Target, a thioesterase from Gammaproteobacteria: MTDASTNAIPDSYSTDPGFDPAEDHTGPFYYCETSEGFDCLFLPKAKNCNVNGLVHGGVLMTFADFSLCMAATNHYREESCSTISFSSEFISAASRGELIRCLPKVIRKTGSLVFVSGELESNGDVVMTFSAVVKRLRER

Starting design, a 67-residue minibinder: SKRERRIARLRKQIRETKEWLAKWMKYVKEDKADPSRAYELRNSKGMVEWYKRRLANLRRQLREALQ

Predicted starting complex, target first:
Amino acid sequence: MTDASTNAIPDSYSTDPGFDPAEDHTGPFYYCETSEGFDCLFLPKAKNCNVNGLVHGGVLMTFADFSLCMAATNHYREESCSTISFSSEFISAASRGELIRCLPKVIRKTGSLVFVSGELESNGDVVMTFSAVVKRLRER
Amino acid sequence: SKRERRIARLRKQIRETKEWLAKWMKYVKEDKADPSRAYELRNSKGMVEWYKRRLANLRRQLREALQ
């Protein structure tokens, strides 16, 4: 990809500015709901990167947390959550201007917890893997 | 058309957002009624305020799309 417009966010994706100040600051972060769950996208800019144009690990973790919470709460329709634990492995670098995608997977929901895992991918390569546990703020 | 699809999507989003707002407003009532749920009440109040803002933004976008 040699043209920034070829990494544009598709029109089918949405973003919710004003929902979360940390996401507004780091993002914008985008999502699309499919029959299989949430499909999340992020286009890193200079503010997300070191001087060499590589995306900081904390930024990647922020996008992963956005993605897993969307899946865990079903877009906050009937509940919210608080992240209890988050584990990740950084597999390869992500670069400014290259789309990063996450398809978070809910492994299990209990009365009080949701277990979520996933990968961040860019240009067909796995950038980061993660697993997390979140606390449901409206127990079932 | 692209405009018609956008209008249809906005109408669907508005309908859904109204449903979600109503659920969170019910949660606020439940949380207020239970002194032990003060943390949950802060969260449910925040979600009501968010969905109100989201609904206002969607209605503005629909108005613009219909012009």

The site consisted mostly of loops. Binder helix 1 laid W20, W24 and Y27 along target residues Y76 to E79, and its N-terminal end reached target D11. Helix 2 set M47 against target F19 and Y76, W50 against target D16, G18 and F19, and Y39 against target L137. Throughout, residues not marked as the target's belong to the binder.

All structures and binding outcomes were computed rather than measured. Each variant was built on the parent, the best design up to that point.

The first change was W20Y/R54K, and the binder's predicted hold on the target became tighter. Where W20 had rested on target R77, tyrosine lay against both target R77 and E78. K54 gave up the arginine's salt bridge to target D16, while R37 and E40 picked up contacts with target L137. The smaller ring may have fitted the loop better, but neither edit was tested alone. This variant became the parent.

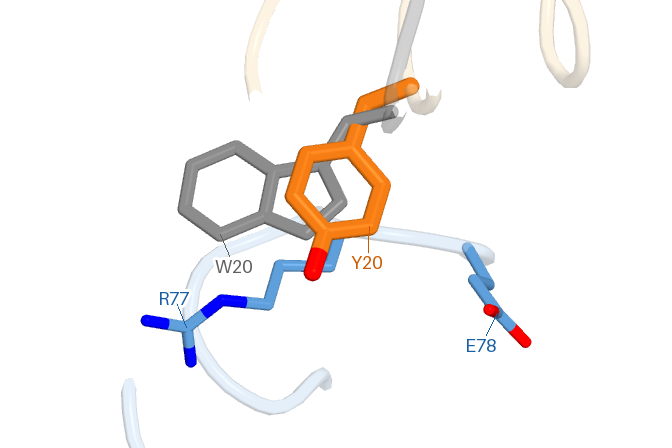
W20Y beside target R77 and E78, with the old side chain in gray, the new one in orange and target residues in blue. Each close-up shows one of several predicted models, with close polar atoms joined by dashes; some don't hold up in repeat predictions, and the text doesn't count them.

W24H/W50G/N57Y was expected to lower affinity. W24 had hydrogen-bonded to the backbone of target Y76 and R77 and covered target E78 to S80, whereas the smaller histidine reached only target Y76 and E79. G50 merely grazed target G18 and F19, and Y57 found a new contact with target P17. Reduced coverage at position 24 was one plausible cost, and the parent stayed.

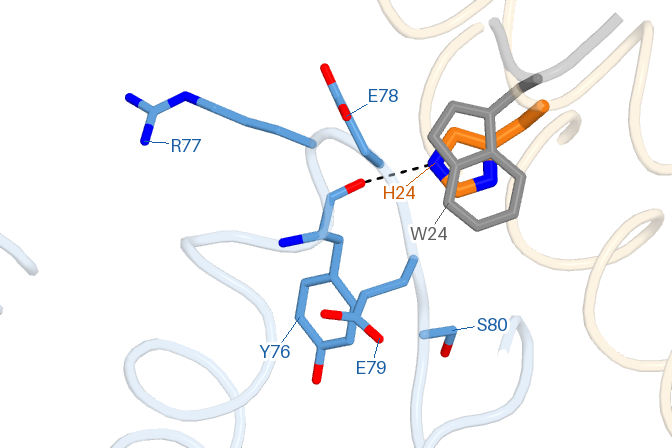
W24H alongside target residues Y76 to S80.

Against the parent, Y39R/M47S likely lost on binding by a wide margin. Y39 had leaned on target L137, and M47 on target F19 and Y76, but neither replacement kept a steady contact. R37 and E40 also let go of target L137. A charged group and a short hydroxyl were presumably poor substitutes on these hydrophobic surfaces.

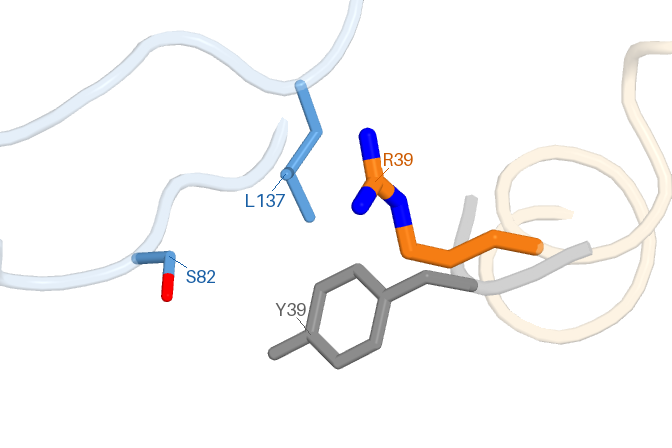
Y39R near target S82 and L137.

For Y20W/Y27K, modelled binding was far weaker than the parent's. The binder could not be placed reliably, so no new contacts could be read. Tryptophan at position 20 had been accommodated in the starting design, which cast more suspicion on Y27K. That edit removed a tyrosine that had bonded to the backbone of target E78 and lain against target E78 and R138.

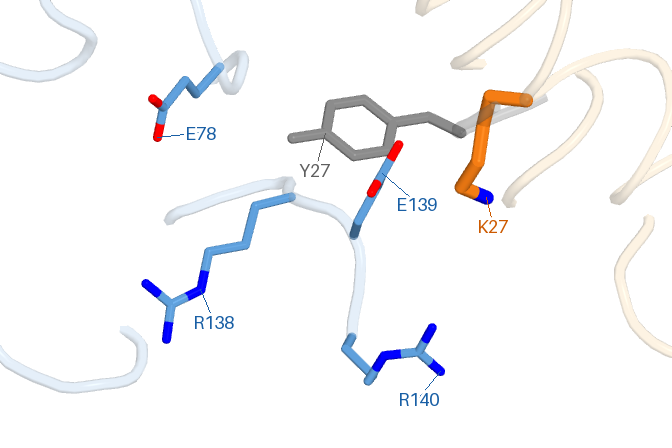
Y27K with target E78, R138, E139 and R140.

With the change W24D/N43T, the predicted hold became much looser, again without a dependable docking arrangement. In the parent, N43 had hydrogen-bonded to target S80 and touched target L137. W24 had sat on target E78 and E79, where an aspartate would offer little surface and would probably be repelled. Either edit could have contributed.

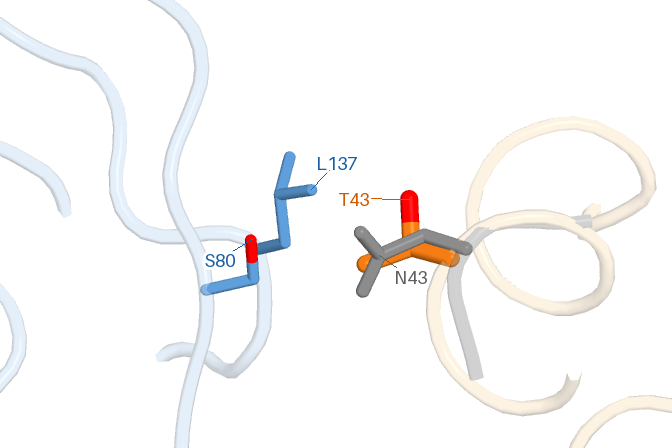
N43T near target S80 and L137, with the variant overlaid on the parent's pose.

Y27E/Y51L was expected to lower affinity sharply, and it yielded no trustworthy complex. Both tyrosines had hydrogen-bonded to the target's main chain, Y27 at target E78 and Y51 at target Y76. A leucine side chain cannot make such a bond, and glutamate may have brought an unwelcome charge toward target E78.

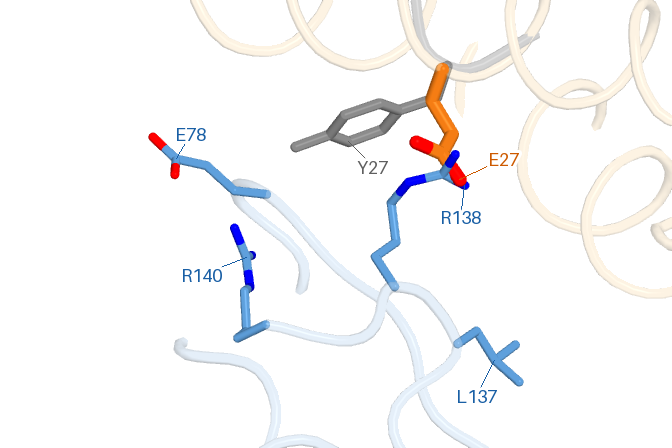
Y27E overlaid on the parent's pose, with target E78, L137, R138 and R140.

Y27N/R37Y/Y51R likely lost to the parent on binding. N27 still touched target R138 but no longer engaged target E78. Y37 removed a like-charge pairing with target R138, along with a bond to the backbone of target L137. R51 preserved the backbone bond to target Y76, and K54 gained a salt bridge to target D16, which together may have limited the damage.

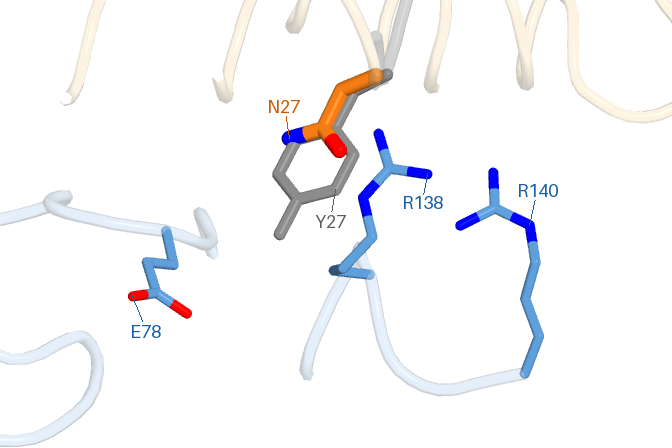
Y27N beside target E78, R138 and R140.

The M47L/Y51V variant had much weaker computed binding than the parent. Leucine kept the contact with target F19 but missed target Y76, and valine lost the backbone bond to that same residue. W24 also slipped from target R77 and E78, although Y20 gained bonds to target H75. The shorter, branched side chains apparently lacked the reach this patch needed, despite being hydrophobic.

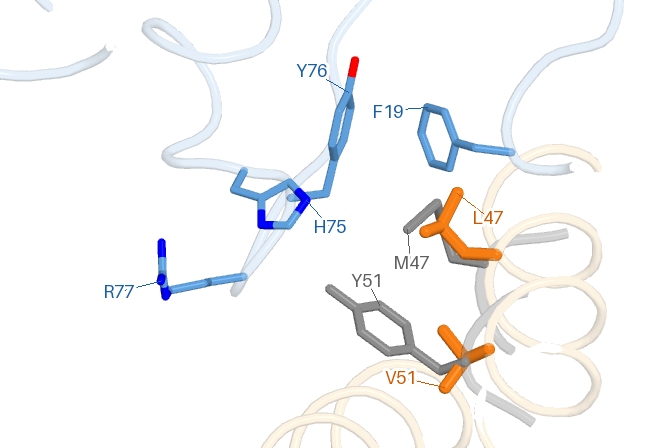
M47L/Y51V with target F19, H75, Y76 and R77.

The change W50G/L58H/Q61A tightened the predicted hold. L58 had made no steady contact, whereas histidine hydrogen-bonded to target D16. Glycine surrendered the tryptophan's packing, and position 61 stayed out of contact. Elsewhere, R5 formed a salt bridge with target D11 and R9 engaged target D11 and S12, while R37 and E40 left target L137. Removing the bulky ring may have let the binder settle differently, but W50G had also appeared in a losing variant, so the credit belonged to the combination. All three edits joined W20Y/R54K in the new parent.

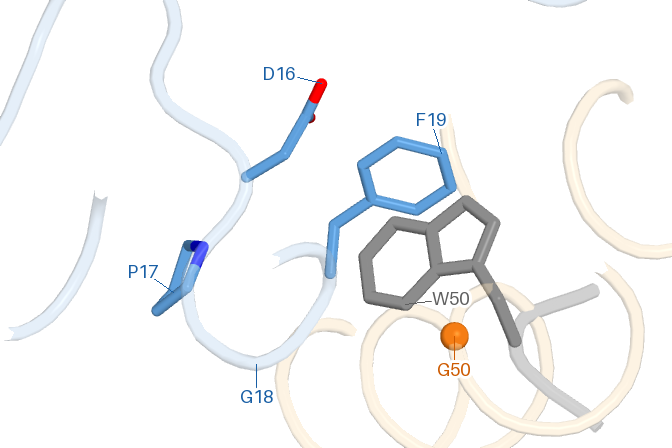
W50G beside target D16, P17, G18 and F19.

E16K/Y20M was expected to reduce affinity greatly. E16 had only brushed target R77, and lysine now put a positive charge close to that arginine. M20 retained the contact with target R77 but not target E78, and W24 lost its backbone bond to target R77. Repulsion and the missing ring were both plausible causes.

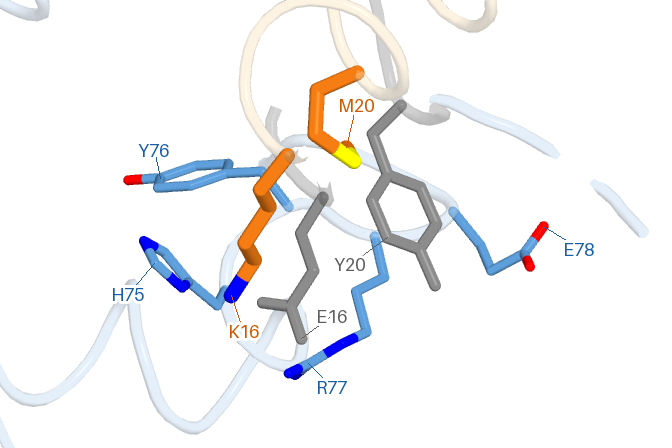
E16K/Y20M along target residues H75 to E78.

Against the parent, R37Q/N57I likely lost heavily on binding. Q37 relieved the like-charge pairing with target R138 but made no steady contact. Isoleucine still touched target P17, yet could not reproduce the asparagine's bond to its backbone, and H58 lost its bond to target D16. These polar losses may have outweighed the charge relief and a new bond from Q13 to target T15.

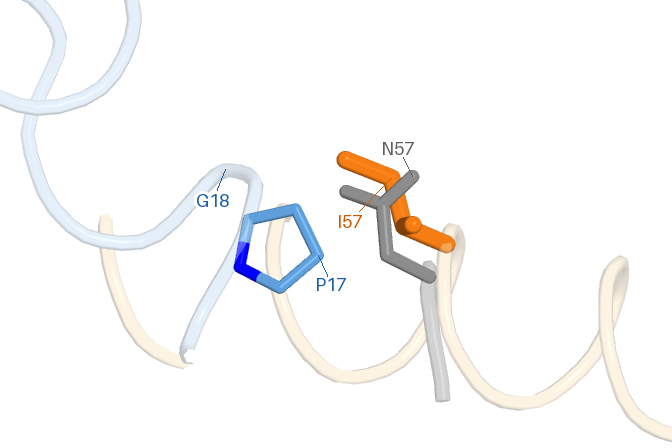
N57I next to target P17 and G18.

For Q13R/M47Q/K54L, predicted binding was far weaker than the parent's. R13 kept the bonds to target S14 and Y31, added one to target T15, and took over the salt bridge to target D16 that L54 could not make. Q47 bonded to target S80 but abandoned target F19 and Y76. Every replacement of M47 had now lost contact with target Y76 and accompanied a large setback, suggesting that methionine mattered, although it was never edited alone.

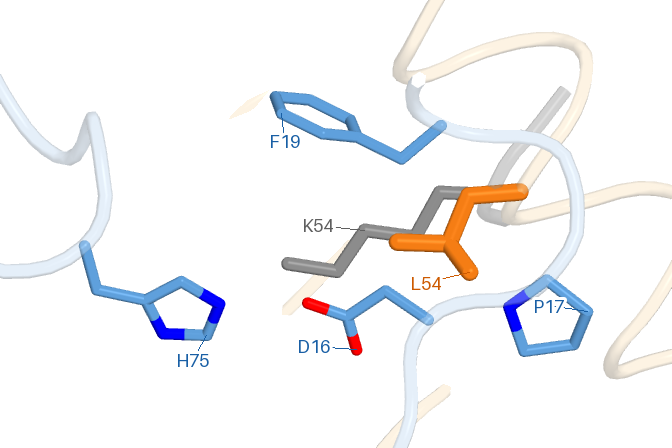
K54L with target D16, P17, F19 and H75.

After the change K54V/H58R, the modelled hold was looser. Valine still lay against target D16 and F19, while the salt bridge to target D16 passed to R58, which also bonded to the backbone of target T15. However, R5, R9 and Y20 lost contacts with target D11, S12 and E78, respectively. Relocating the charge may have shifted the binder at a cost to distant contacts.

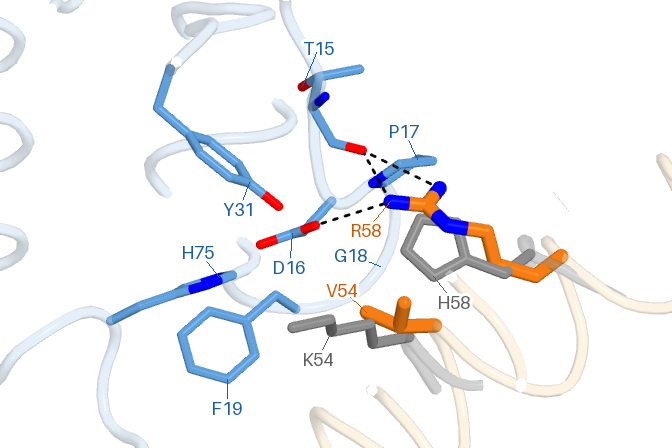
K54V/H58R with target residues T15 to F19, Y31 and H75.

N43Q/G50W/K54R was expected to cut affinity steeply. The longer Q43 lost the hydrogen bond to target S80. W50 recovered its old packing, but R54 scarcely reached target D16, and R5 and R9 lost their contacts with target D11 and S12. R37 and E40 returned to target L137. This resembled the earlier parent's arrangement, consistent with the idea that bulk at position 50 influenced how the binder sat.

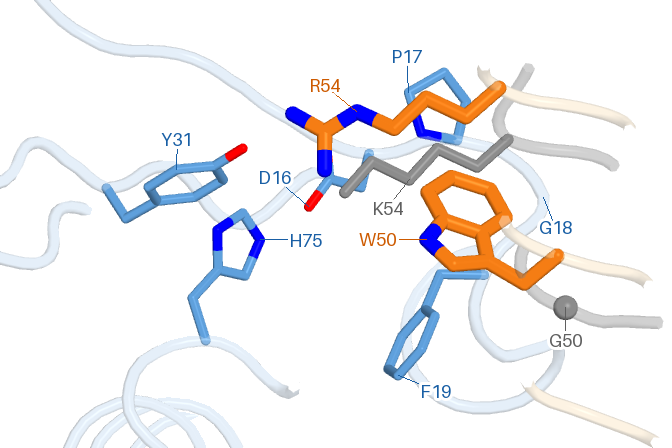
G50W/K54R with target residues D16 to F19, Y31 and H75.

K2Y/R9L/Y20Q likely fell behind the parent on binding. Y2 rested on target D11, which lysine had hardly reached, but L9 lost the arginine's backbone bond to that residue and its contact with target S12. Q20 traded ring packing for a bond to the backbone of target Y76, while W24 and Y27 lost backbone bonds to target R77 and E78, respectively. The new contacts apparently did not repay these losses.

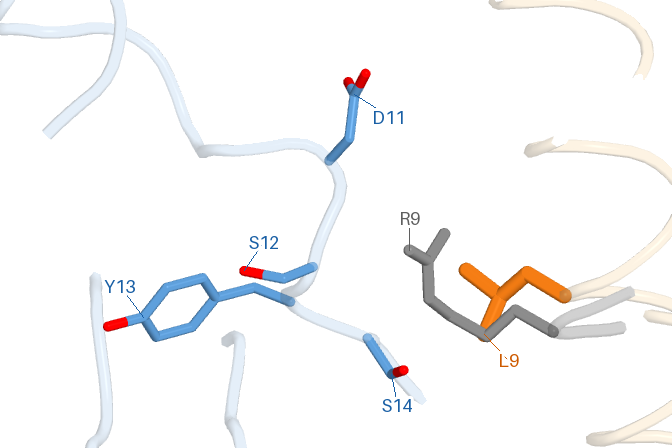
R9L alongside target residues D11 to S14.

The K2H/K23E/E30D variant had weaker computed binding than the parent. H2 gained a hydrogen bond to target D11, and R9 a salt bridge to it. Reversing the charge at position 23 removed the salt bridge to target E78, and Y20 lost touch with that residue too. D30 made no steady contact, but E30 had only skimmed target R138, so K23E seemed the likelier cause.

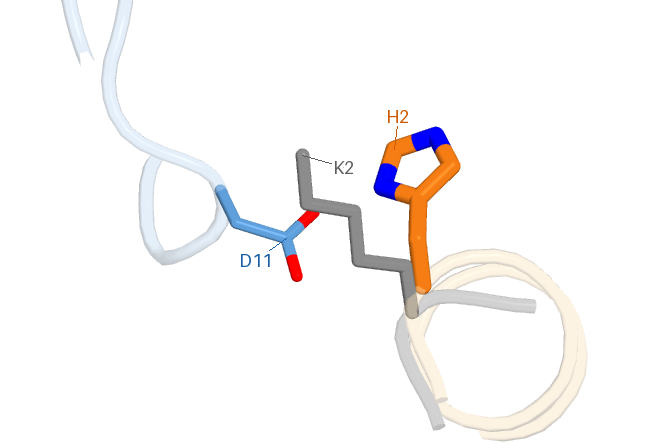
K2H next to target D11.

The best design overall carried W20Y/W50G/R54K/L58H/Q61A. It had a confidently modelled interface and was predicted to bind far better than the starting design.

Final design: SKRERRIARLRKQIRETKEYLAKWMKYVKEDKADPSRAYELRNSKGMVEGYKRKLANHRRALREALQ

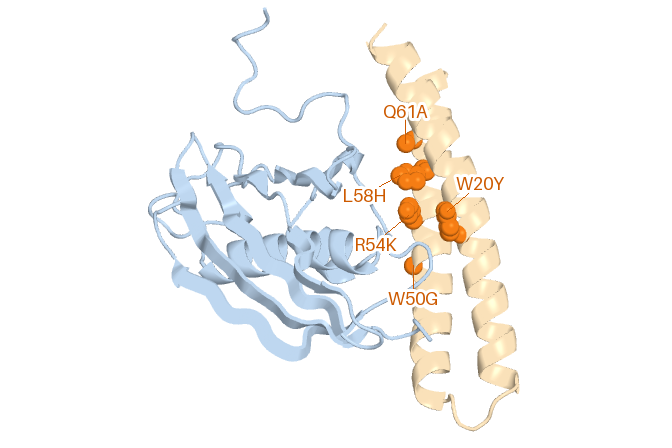
The final complex, with the target in pale blue, the binder in pale orange and side chains that differ from the start as orange spheres.

Because edits always came in groups, the preference at each position remained an inference. On helix 1, the predictions favored the aromatic row of Y20, W24 and Y27 along target Y76 to E79, with K23 and D31 opposite the charges of target E78 and R138. R5 and R9 supplied long, basic side chains near target D11, and Q13 bonded to target S14 and Y31.

On helix 2, they favored flexible, hydrophobic M47 on target F19 and Y76, aromatic Y39 on target L137, and hydrogen bonds from N43, Y51 and N57 to target S80, Y76 and P17, respectively. A minimal side chain at position 50 did best in company with K54 and H58, both directed at target D16. The predictions disfavored non-aromatic residues in the helix 1 row, shorter or polar replacements for M47, like charges beside target R77 or E78, and trading backbone hydrogen bonds for hydrophobic contact alone.